The target is L-rhamnose mutarotase from Actinomycetes, an enzyme that interconverts the anomers of rhamnose. The site combines helical surface with adjoining loops and strands, and presents both acidic and hydrophobic side chains. The binder is a 120-residue nanobody, numbered sequentially rather than by an antibody scheme.

Target sequence: METVALHTRLKPGQEEAYEAAHARIPDDLDAALRAAGVRSWRIWRSGLDLFHVVEVDDYAAMMEKMHGHPADIPWQEKMDEFLDAPLDYDSGSSAAKFVWELP

Starting binder: DVQLVESGGGLVQAGGSLGLSCAASGTDISGYLVGWYRQAPGKQREMVATSTYSGRTKYADSAKGRFTISRDNAKNTVYLQMNSLKPEDTAVYYCNYGYSYYAPEGFQYWGQGTQVTVSS

Predicted structure:
């Protein structure tokens, strides 16, 4: 069981379209994510910044299962319309480091 | 053990053409979102062209109509054909193979870069 925090960024003007796309994700994508071990995925938006909290059995294993998945391919193409390309993959800019929790 | 090697960079006069390639080893590229990015001195790295799993392509406004991304899965290679080059295209060009836009670093691969210099 892992909790993973992510930071992604929208292109200007895509805020409402992004939110509309997440009002109801496709059923096959929902099923694929659950089968890949995702227990919950929550997203917050502040301006163009998106903050994700993912609860998953094993994040690396989920990424491997989702890679090239028929339900994920059209979803990733849709997200490409909304999201800015990450500019600095060398620093791991999408994944946030855990700092602290109050149990 | 995944390595990406860009080649084809060099010096070219404005209005000229240049073809870049990015050969992958240690993995099969057929399942990746692939892209070309560039970084000019003093600027942030920016997207130039991407190609999705299904082959849908996307271009930065500055590249549309002049640049073409393509992939050859049998050769494990992605290409960027650049035509009508301008001095503002001068940059280090990087290829990227990634699982998704928000994958952790271990699921995205970058090459070392190839220099493109466009003289007037």
């Amino acid at each position: 069981m892992e909790t993973v925090a992510l930071h992604t960024r929208l292109k200007p003007g895509q805020e409402e379209a992004y939110e509309a796309a997440h009002a109801r994700i496709p059923d096959d994508l929902d099923a694929a994510l659950r089968a890949a071990g995702v227990r919950s995925w929550r997203i917050w938006r502040s301006g163009l910044d998106l903050f994700h909290v993912v609860e998953v059995d094993d994040y690396a294993a989920m990424m491997e299962k989702m890679h090239g998945h028929p339900a994920d391919i059209p979803w990733q193409e849709k997200m490409d319309e909304f999201l800015d390309a990450p500019l600095d993959y060398d620093s791991g800019s999408s994944a946030a480091k855990f700092v602290w929790e109050l149990p | 053990d995944v390595q990406l090697v860009e080649s084809g960079g060099g010096l070219v006069q404005a209005g000229g053409s240049l073809g870049l390639s990015c050969a992958a080893s240690g993995t099969d590229i057929s399942g990746y979102l692939v892209g070309w990015y560039r970084q000019a001195p003093g600027k942030q790295r920016e997207m130039v062209a991407t190609s999705t799993y299904s082959g849908r392509t996307k271009y930065a406004d500055s590249a549309k109509g002049r640049f073409t991304i393509s992939r050859d899965n049998a050769k494990n290679t992605v290409y960027l054909q650049m035509n009508s080059l301008k001095p503002e295209d001068t940059a280090v060009y990087y290829c990227n193979y990634g699982y998704s836009y928000y994958a952790p670093e271990g699921f995205q691969y970058w090459g070392q870069g190839t220099q493109v210099t466009v003289s007037s």

Nothing here rests on binding measurements, as every structure and outcome is computed. Each variant is made from the best design so far, called the reference, and compared with it. The first reference is the starting binder, which the prediction cannot place reliably on the target.

## S54D + Y99K

These changes add a negative charge to CDR2 and a positive one to CDR3, at positions with no dependable contacts. The variant ranks worse and is dropped. Its placement is also uncertain, so contacts cannot explain the decline.

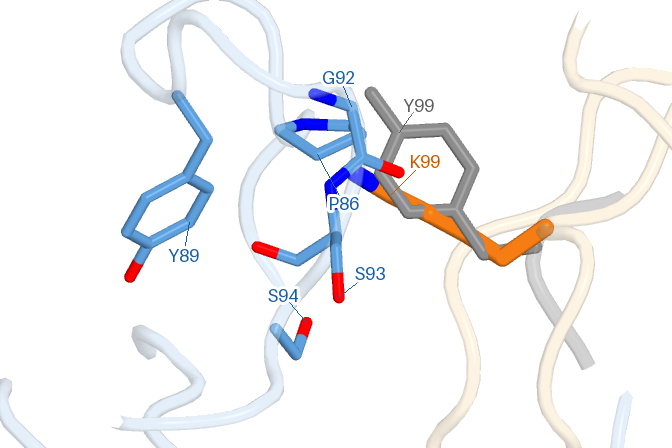
Y99K near target P86, Y89, G92, S93 and S94, with the old binder laid onto the new pose, the old side chain gray, the new one orange and target residues blue. The close-ups each come from a single predicted structure, whose polar contacts are dashed; the text goes by what most predictions agree on, which may be fewer bonds.

## A103N

A small CDR3 side chain with no known partner becomes a polar amide. The ranking hardly moves, and the reference stays. The binder still lacks a settled position.

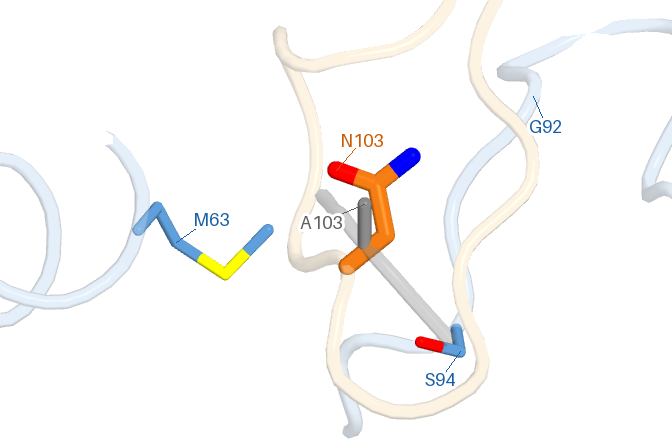
A103N with target M63, G92 and S94.

## S54G

This change removes the side chain of a CDR2 serine whose contacts are undefined. Predicted affinity is about the same, and the change is not kept. With the pose unresolved, this says little about the serine's role.

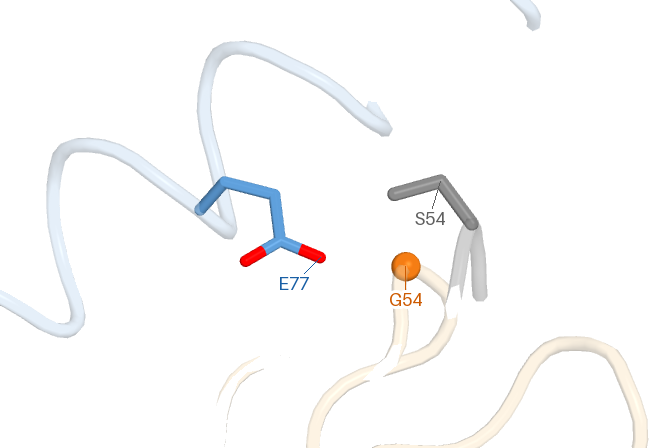
S54G with target E77.

## K58L + Y99N

A CDR2 lysine becomes hydrophobic and a CDR3 tyrosine becomes smaller and more polar, neither having an established partner. The variant ranks level with the reference and is set aside. Again no reliable pose emerges.

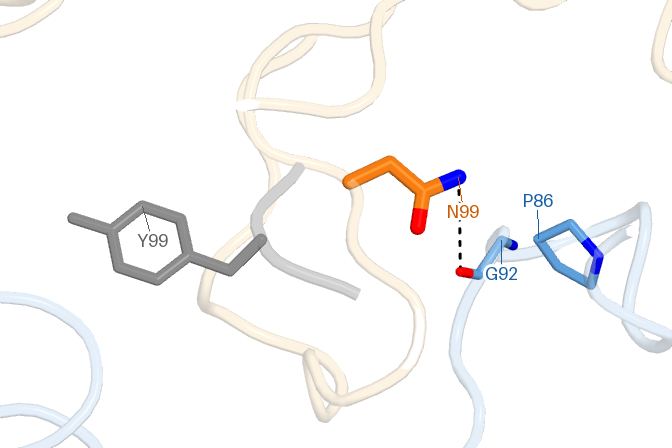
Y99N near target P86 and G92, with the old binder laid onto the new pose.

## G98M

Methionine replaces a glycine near the start of CDR3 that has no assignable contacts. Predicted affinity rises, and the variant becomes the reference. The binder now has a defined position, although its M98 makes no consistent contact with the target. The benefit may be indirect, since replacing glycine restricts the backbone and could help organize the loop.

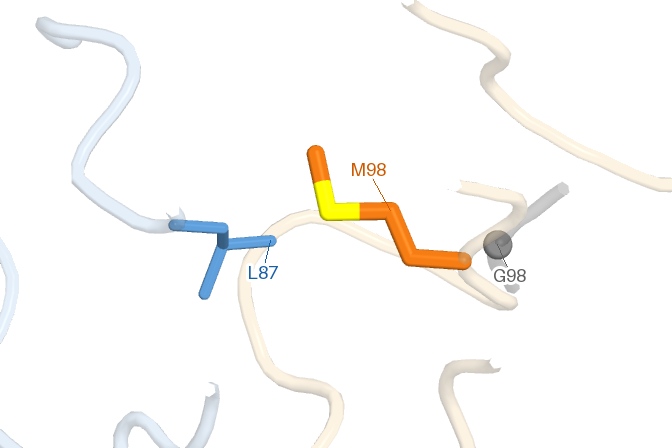
G98M with target L87.

## G31F

In CDR1, G31 forms a backbone hydrogen bond to target H67. With phenylalanine here the design ranks better, and the change is carried forward. Binder F31 keeps that bond and lies against target H67, G68 and I73. The ring probably helps by covering surface that glycine leaves bare.

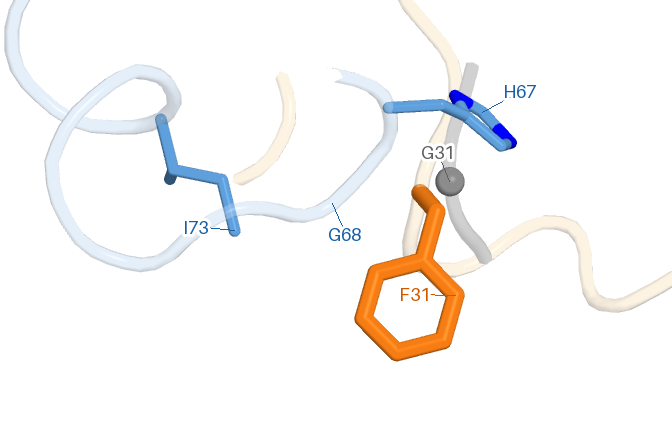
G31F with target H67, G68 and I73.

## S100T

This change adds a methyl group to a CDR3 serine that rests against target Q76. Predicted affinity falls sharply, so serine stays.

The threonine still meets target Q76, but binder Y53, Y102 and P104 lose their packing with target E77, H52 and M63, respectively. New contacts from binder Y37 to target P86 and binder W110 to target G92 do not compensate. A branch so close to the backbone may disturb the fit of the loop.

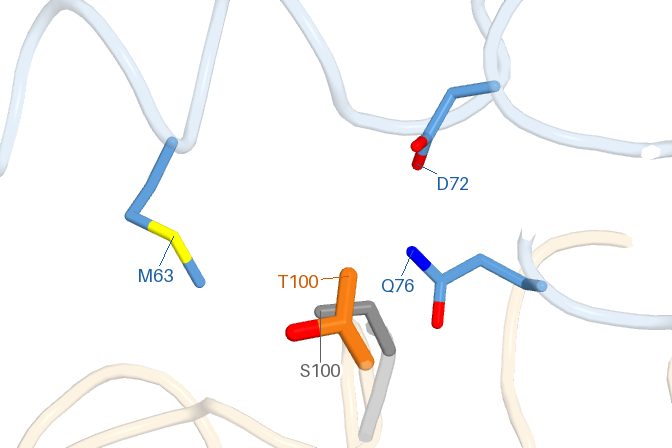
S100T with target M63, D72 and Q76.

## T52S + Y99P

Binder T52, in CDR2, hydrogen-bonds to target E77 and packs against E77 and D80. Binder Y99 covers target M63, E64 and H67 and hydrogen-bonds to E64. The double variant ranks better and becomes the reference.

The serine retains the bond to target E77 and the packing with D80, while the proline touches only H67. Binder Y101 also loses a backbone bond to target S94, and binder P104 leaves target M63. Proline may stiffen CDR3 in a useful shape that outweighs these losses, but this variant cannot separate the two changes.

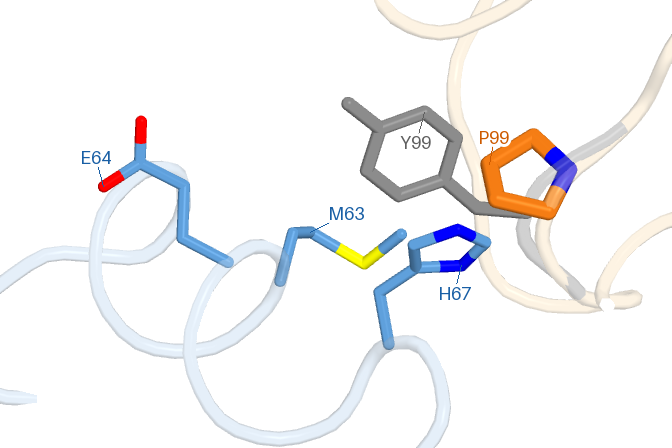
Y99P with target M63, E64 and H67.

## F31W

Tryptophan enlarges the CDR1 ring that lies against target H67, G68 and I73. Predicted affinity falls, and phenylalanine is retained.

The new ring reaches target G68 and I73 but not H67, and binder S52, Y53 and S54 lose hydrogen bonds to target E77. Backbone bonds appear from binder P99 to target H67 and binder E105 to target S93. The extra bulk seems to unsettle neighboring CDR2.

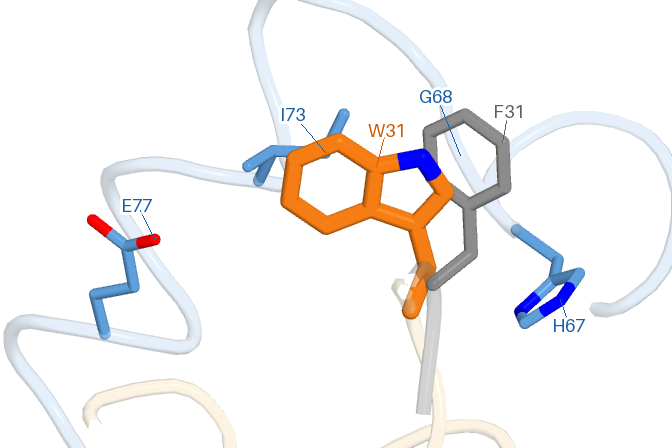
F31W with target H67, G68, I73 and E77.

## S54D

Binder S54 now hydrogen-bonds to target E77 through both backbone and side chain. Aspartate in its place ranks worse and is rejected. It only grazes target E77, probably because it exchanges a hydroxyl donor for a carboxylate that repels the glutamate.

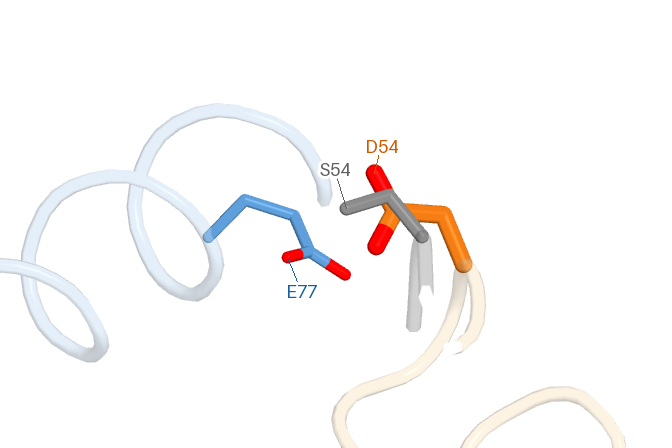
S54D with target E77.

## Y101F + F107V

In CDR3, Y101 packs against target M79, D80, L83 and P86, with a side-chain hydrogen bond to D80 and a backbone bond to Q76. Binder F107 sits on target A60 and M63. Predicted affinity falls steeply, and neither change is kept.

The phenylalanine preserves the packing and backbone bond but has no hydroxyl for target D80, while the valine makes no steady contact. Binder S52 and K58 also lose interactions with target D80, and binder Y53 leaves target I73. Either the missing hydroxyl or the missing ring could be responsible, or both.

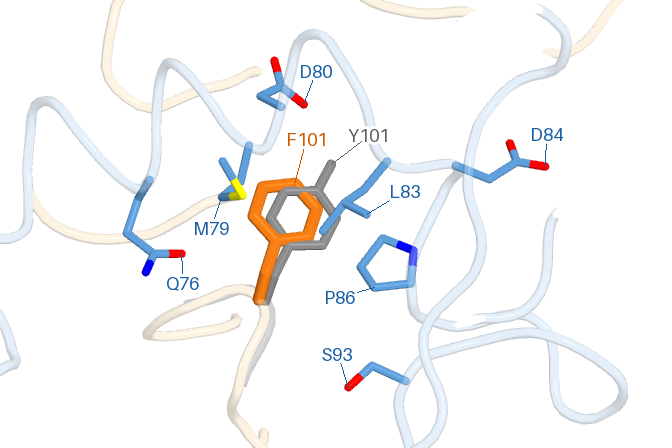
Y101F with target Q76, M79, D80, L83, D84, P86 and S93.

## S100G

Glycine removes the side chain with which binder S100 meets target Q76. The ranking is essentially unchanged, and the reference stands. Contact with target Q76 becomes marginal, while binder P99 gains packing against target M63. Given the threonine result, staying small and unbranched appears to matter more here than the hydroxyl.

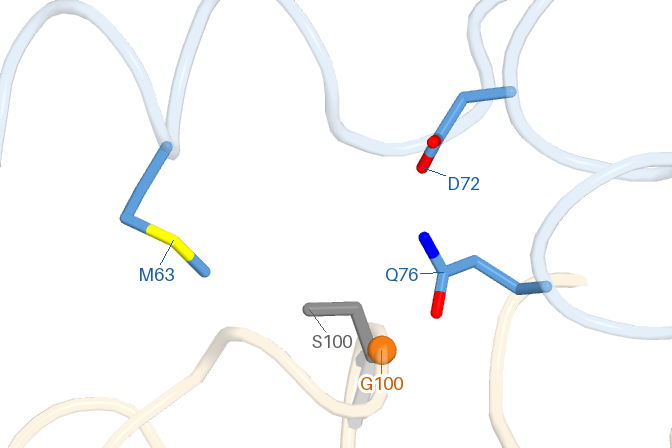
S100G with target M63, D72 and Q76.

## L33D

Aspartate replaces a CDR1 leucine that only brushes target D80. The variant ranks far worse and is discarded. The binder can no longer be placed with confidence. Repulsion from target D80 is plausible, as is the loss of hydrophobic support for the binder's own loops.

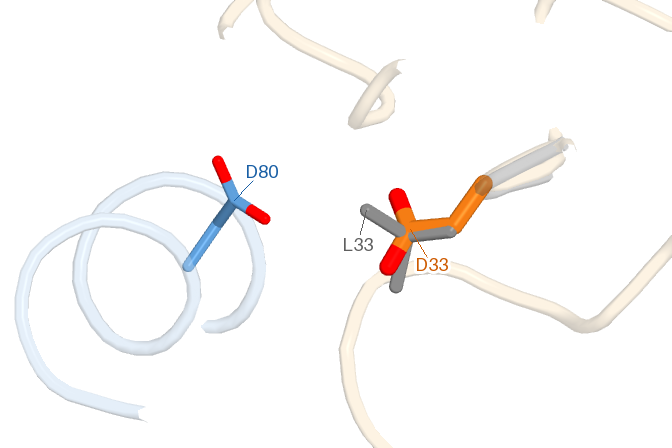
L33D near target D80, with the variant laid onto the earlier design's pose.

## Y32L + L33A

These changes shrink adjacent CDR1 residues: Y32, which leans on target H67, and L33, at the edge of target D80. Predicted affinity falls a long way, so the reference holds.

Neither new side chain contacts the target consistently, and the pose shifts. Binder M47 leaves target A85, binder S52 loses target E77 and D80, and binder R56 approaches the like-charged target K11. Binder A103 and E105 gain backbone bonds to target S94 and S93. Lost support beneath the loops could explain the movement, though neither change can be singled out.

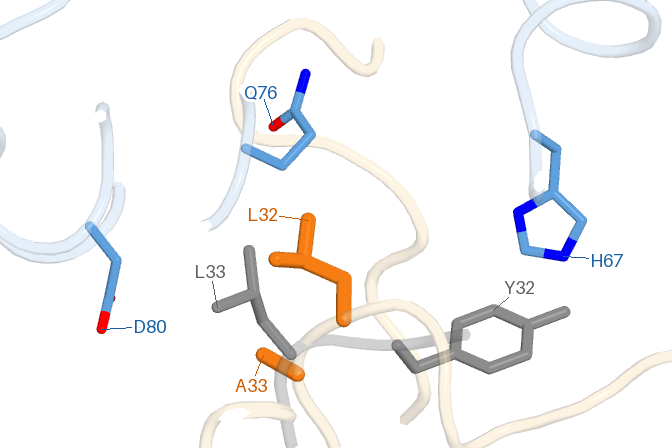
Y32L + L33A with target H67, Q76 and D80.

## F31G + P99Y

Both positions revert to their starting residues, from a phenylalanine on target H67, G68 and I73 and a proline on target H67. The result ranks far worse and is not adopted.

The glycine offers only a backbone bond to target H67. The tyrosine recovers its packing with target M63, E64 and H67 and its bond to E64, but binder S52 and Y102 lose packing with target D80 and Q76. The outcome fits the earlier gains at these positions without apportioning the loss.

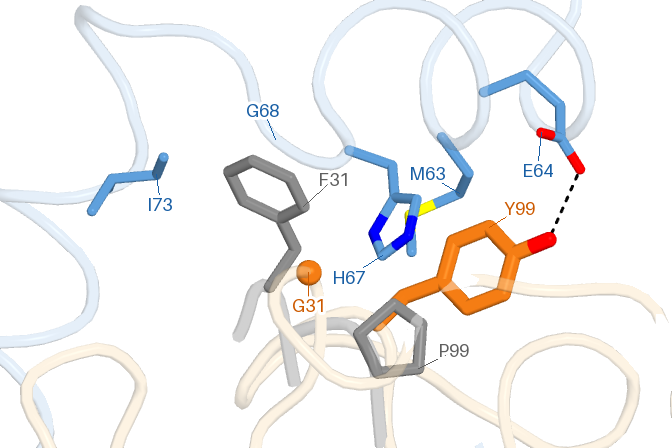
F31G + P99Y with target M63, E64, H67, G68 and I73.

## Y32P

Proline replaces the CDR1 tyrosine that leans on target H67. Predicted affinity rises, making this variant the reference.

Binder P32 packs against target Q76, while binder I29 packs against target H67 and binder S30 bonds to it through the backbone. Binder S100 trades packing for a hydrogen bond to target Q76, and binder F31 gives up target G68 and I73. Proline probably reshapes CDR1 so that neighboring residues take over the histidine contact.

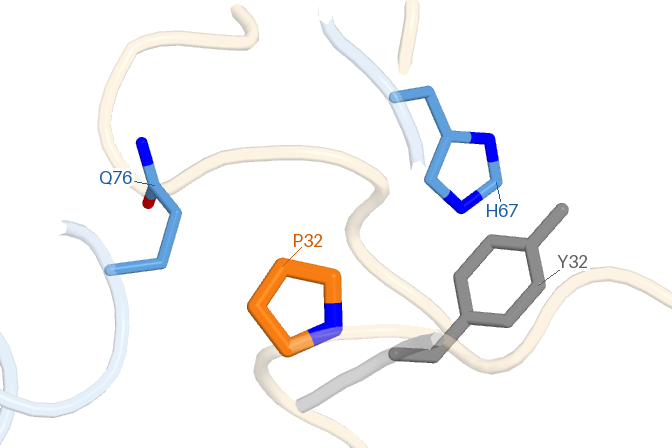
Y32P with target H67 and Q76.

## L33F

Binder L33, which now packs against target P86, becomes a larger aromatic residue. The variant ranks much worse, and leucine stays.

The ring touches target A85 as well as P86, but the pose moves. Binder S30 loses its bond to target H67, binder S52 loses target E77 and D80, and binder R56 nears target K11. Bonds form from binder S54 to target D80 and binder Y101 to target S94. Together with the aspartate and alanine variants, this suggests a space suited to a medium-sized aliphatic side chain.

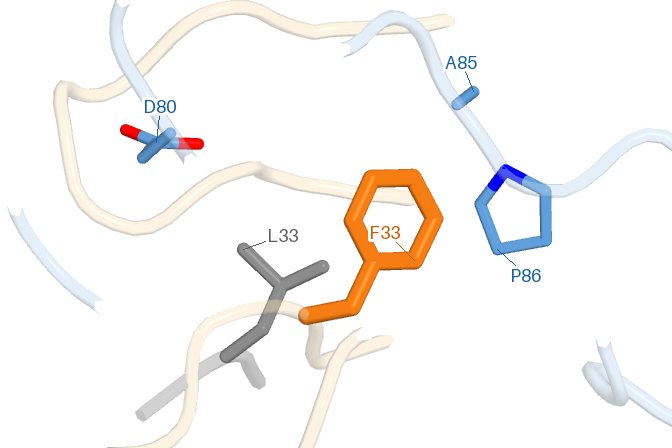
L33F with target D80, A85 and P86.

## L33F + K58Q

The same replacement of the leucine on target P86 is paired with a change in CDR2. There, K58 forms a salt bridge with target D80 and hydrogen-bonds to the backbone of D80 and L83, though it lies near the positive target K11. Predicted affinity again falls heavily, and the pair is dropped.

The phenylalanine meets target A85 and P86, while the glutamine only skims target K11 and A85. Binder S52, Y53 and S54 lose bonds to target E77, with S52 turning to D80. As L33F alone is already very costly, the effect of K58Q remains unclear.

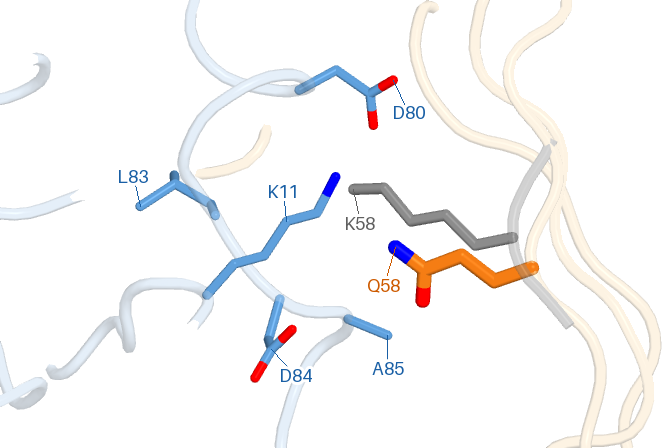
K58Q with target K11, D80, L83, D84 and A85.

## P99Y

Tyrosine alone replaces the CDR3 proline that touches target H67. The design ranks far worse, and proline is retained.

The tyrosine spans target M63, E64 and H67, and among other new contacts binder Y102 reaches target T8. However, binder S30 and S100 lose their bonds to target H67 and Q76, and binder P104 leaves target L6. This variant isolates the advantage of proline over tyrosine, which probably lies in loop shape rather than direct contact.

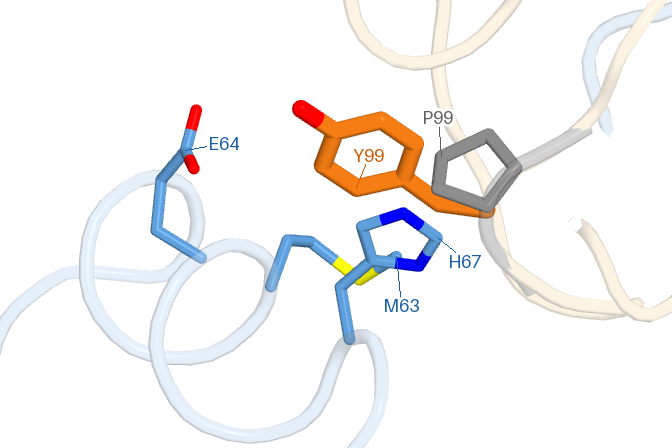
P99Y with target M63, E64 and H67.

## What the predictions favor

The best design carries G31F + Y32P + T52S + G98M + Y99P. It ranks far better than the starting binder and has a confidently predicted interface.

Final binder: DVQLVESGGGLVQAGGSLGLSCAASGTDISFPLVGWYRQAPGKQREMVATSSYSGRTKYADSAKGRFTISRDNAKNTVYLQMNSLKPEDTAVYYCNYMPSYYAPEGFQYWGQGTQVTVSS

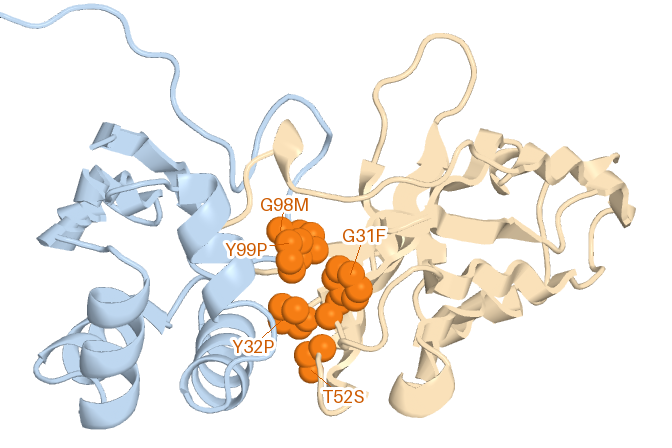
The final complex, with the target pale blue, the binder pale orange and side chains that differ from the start as orange spheres.

At the acidic patch of target E77, D80 and E81, the predictions favor hydrogen-bond donors and positive charge. Binder S52, Y53 and S54 bond to target E77, binder R56 forms salt bridges with E77 and D80, and binder K58 and Y101 engage D80.

Around target H67 and Q76, they favor phenylalanine at binder position 31, prolines at 32 and 99, and a small unbranched residue at 100. Target P86 is met by the flexible hydrophobic side chains of binder L33 and M98.

CDR3 supplies much of the remaining packing, mainly through aromatic rings. Binder Y101 lies on target M79, D80 and L83, binder Y102 on target L6, W41 and H52, and binder F107 on target Y59, A60 and M63. These assignments rest largely on the modelled structure, as none of the three is changed alone.

The predictions disfavor aspartate at binder positions 33 and 54, larger rings at 31 and 33, threonine at 100 and tyrosine at 99. Extra local contact tends not to pay when it disrupts the hydrogen bonds to target H67, Q76 or E77.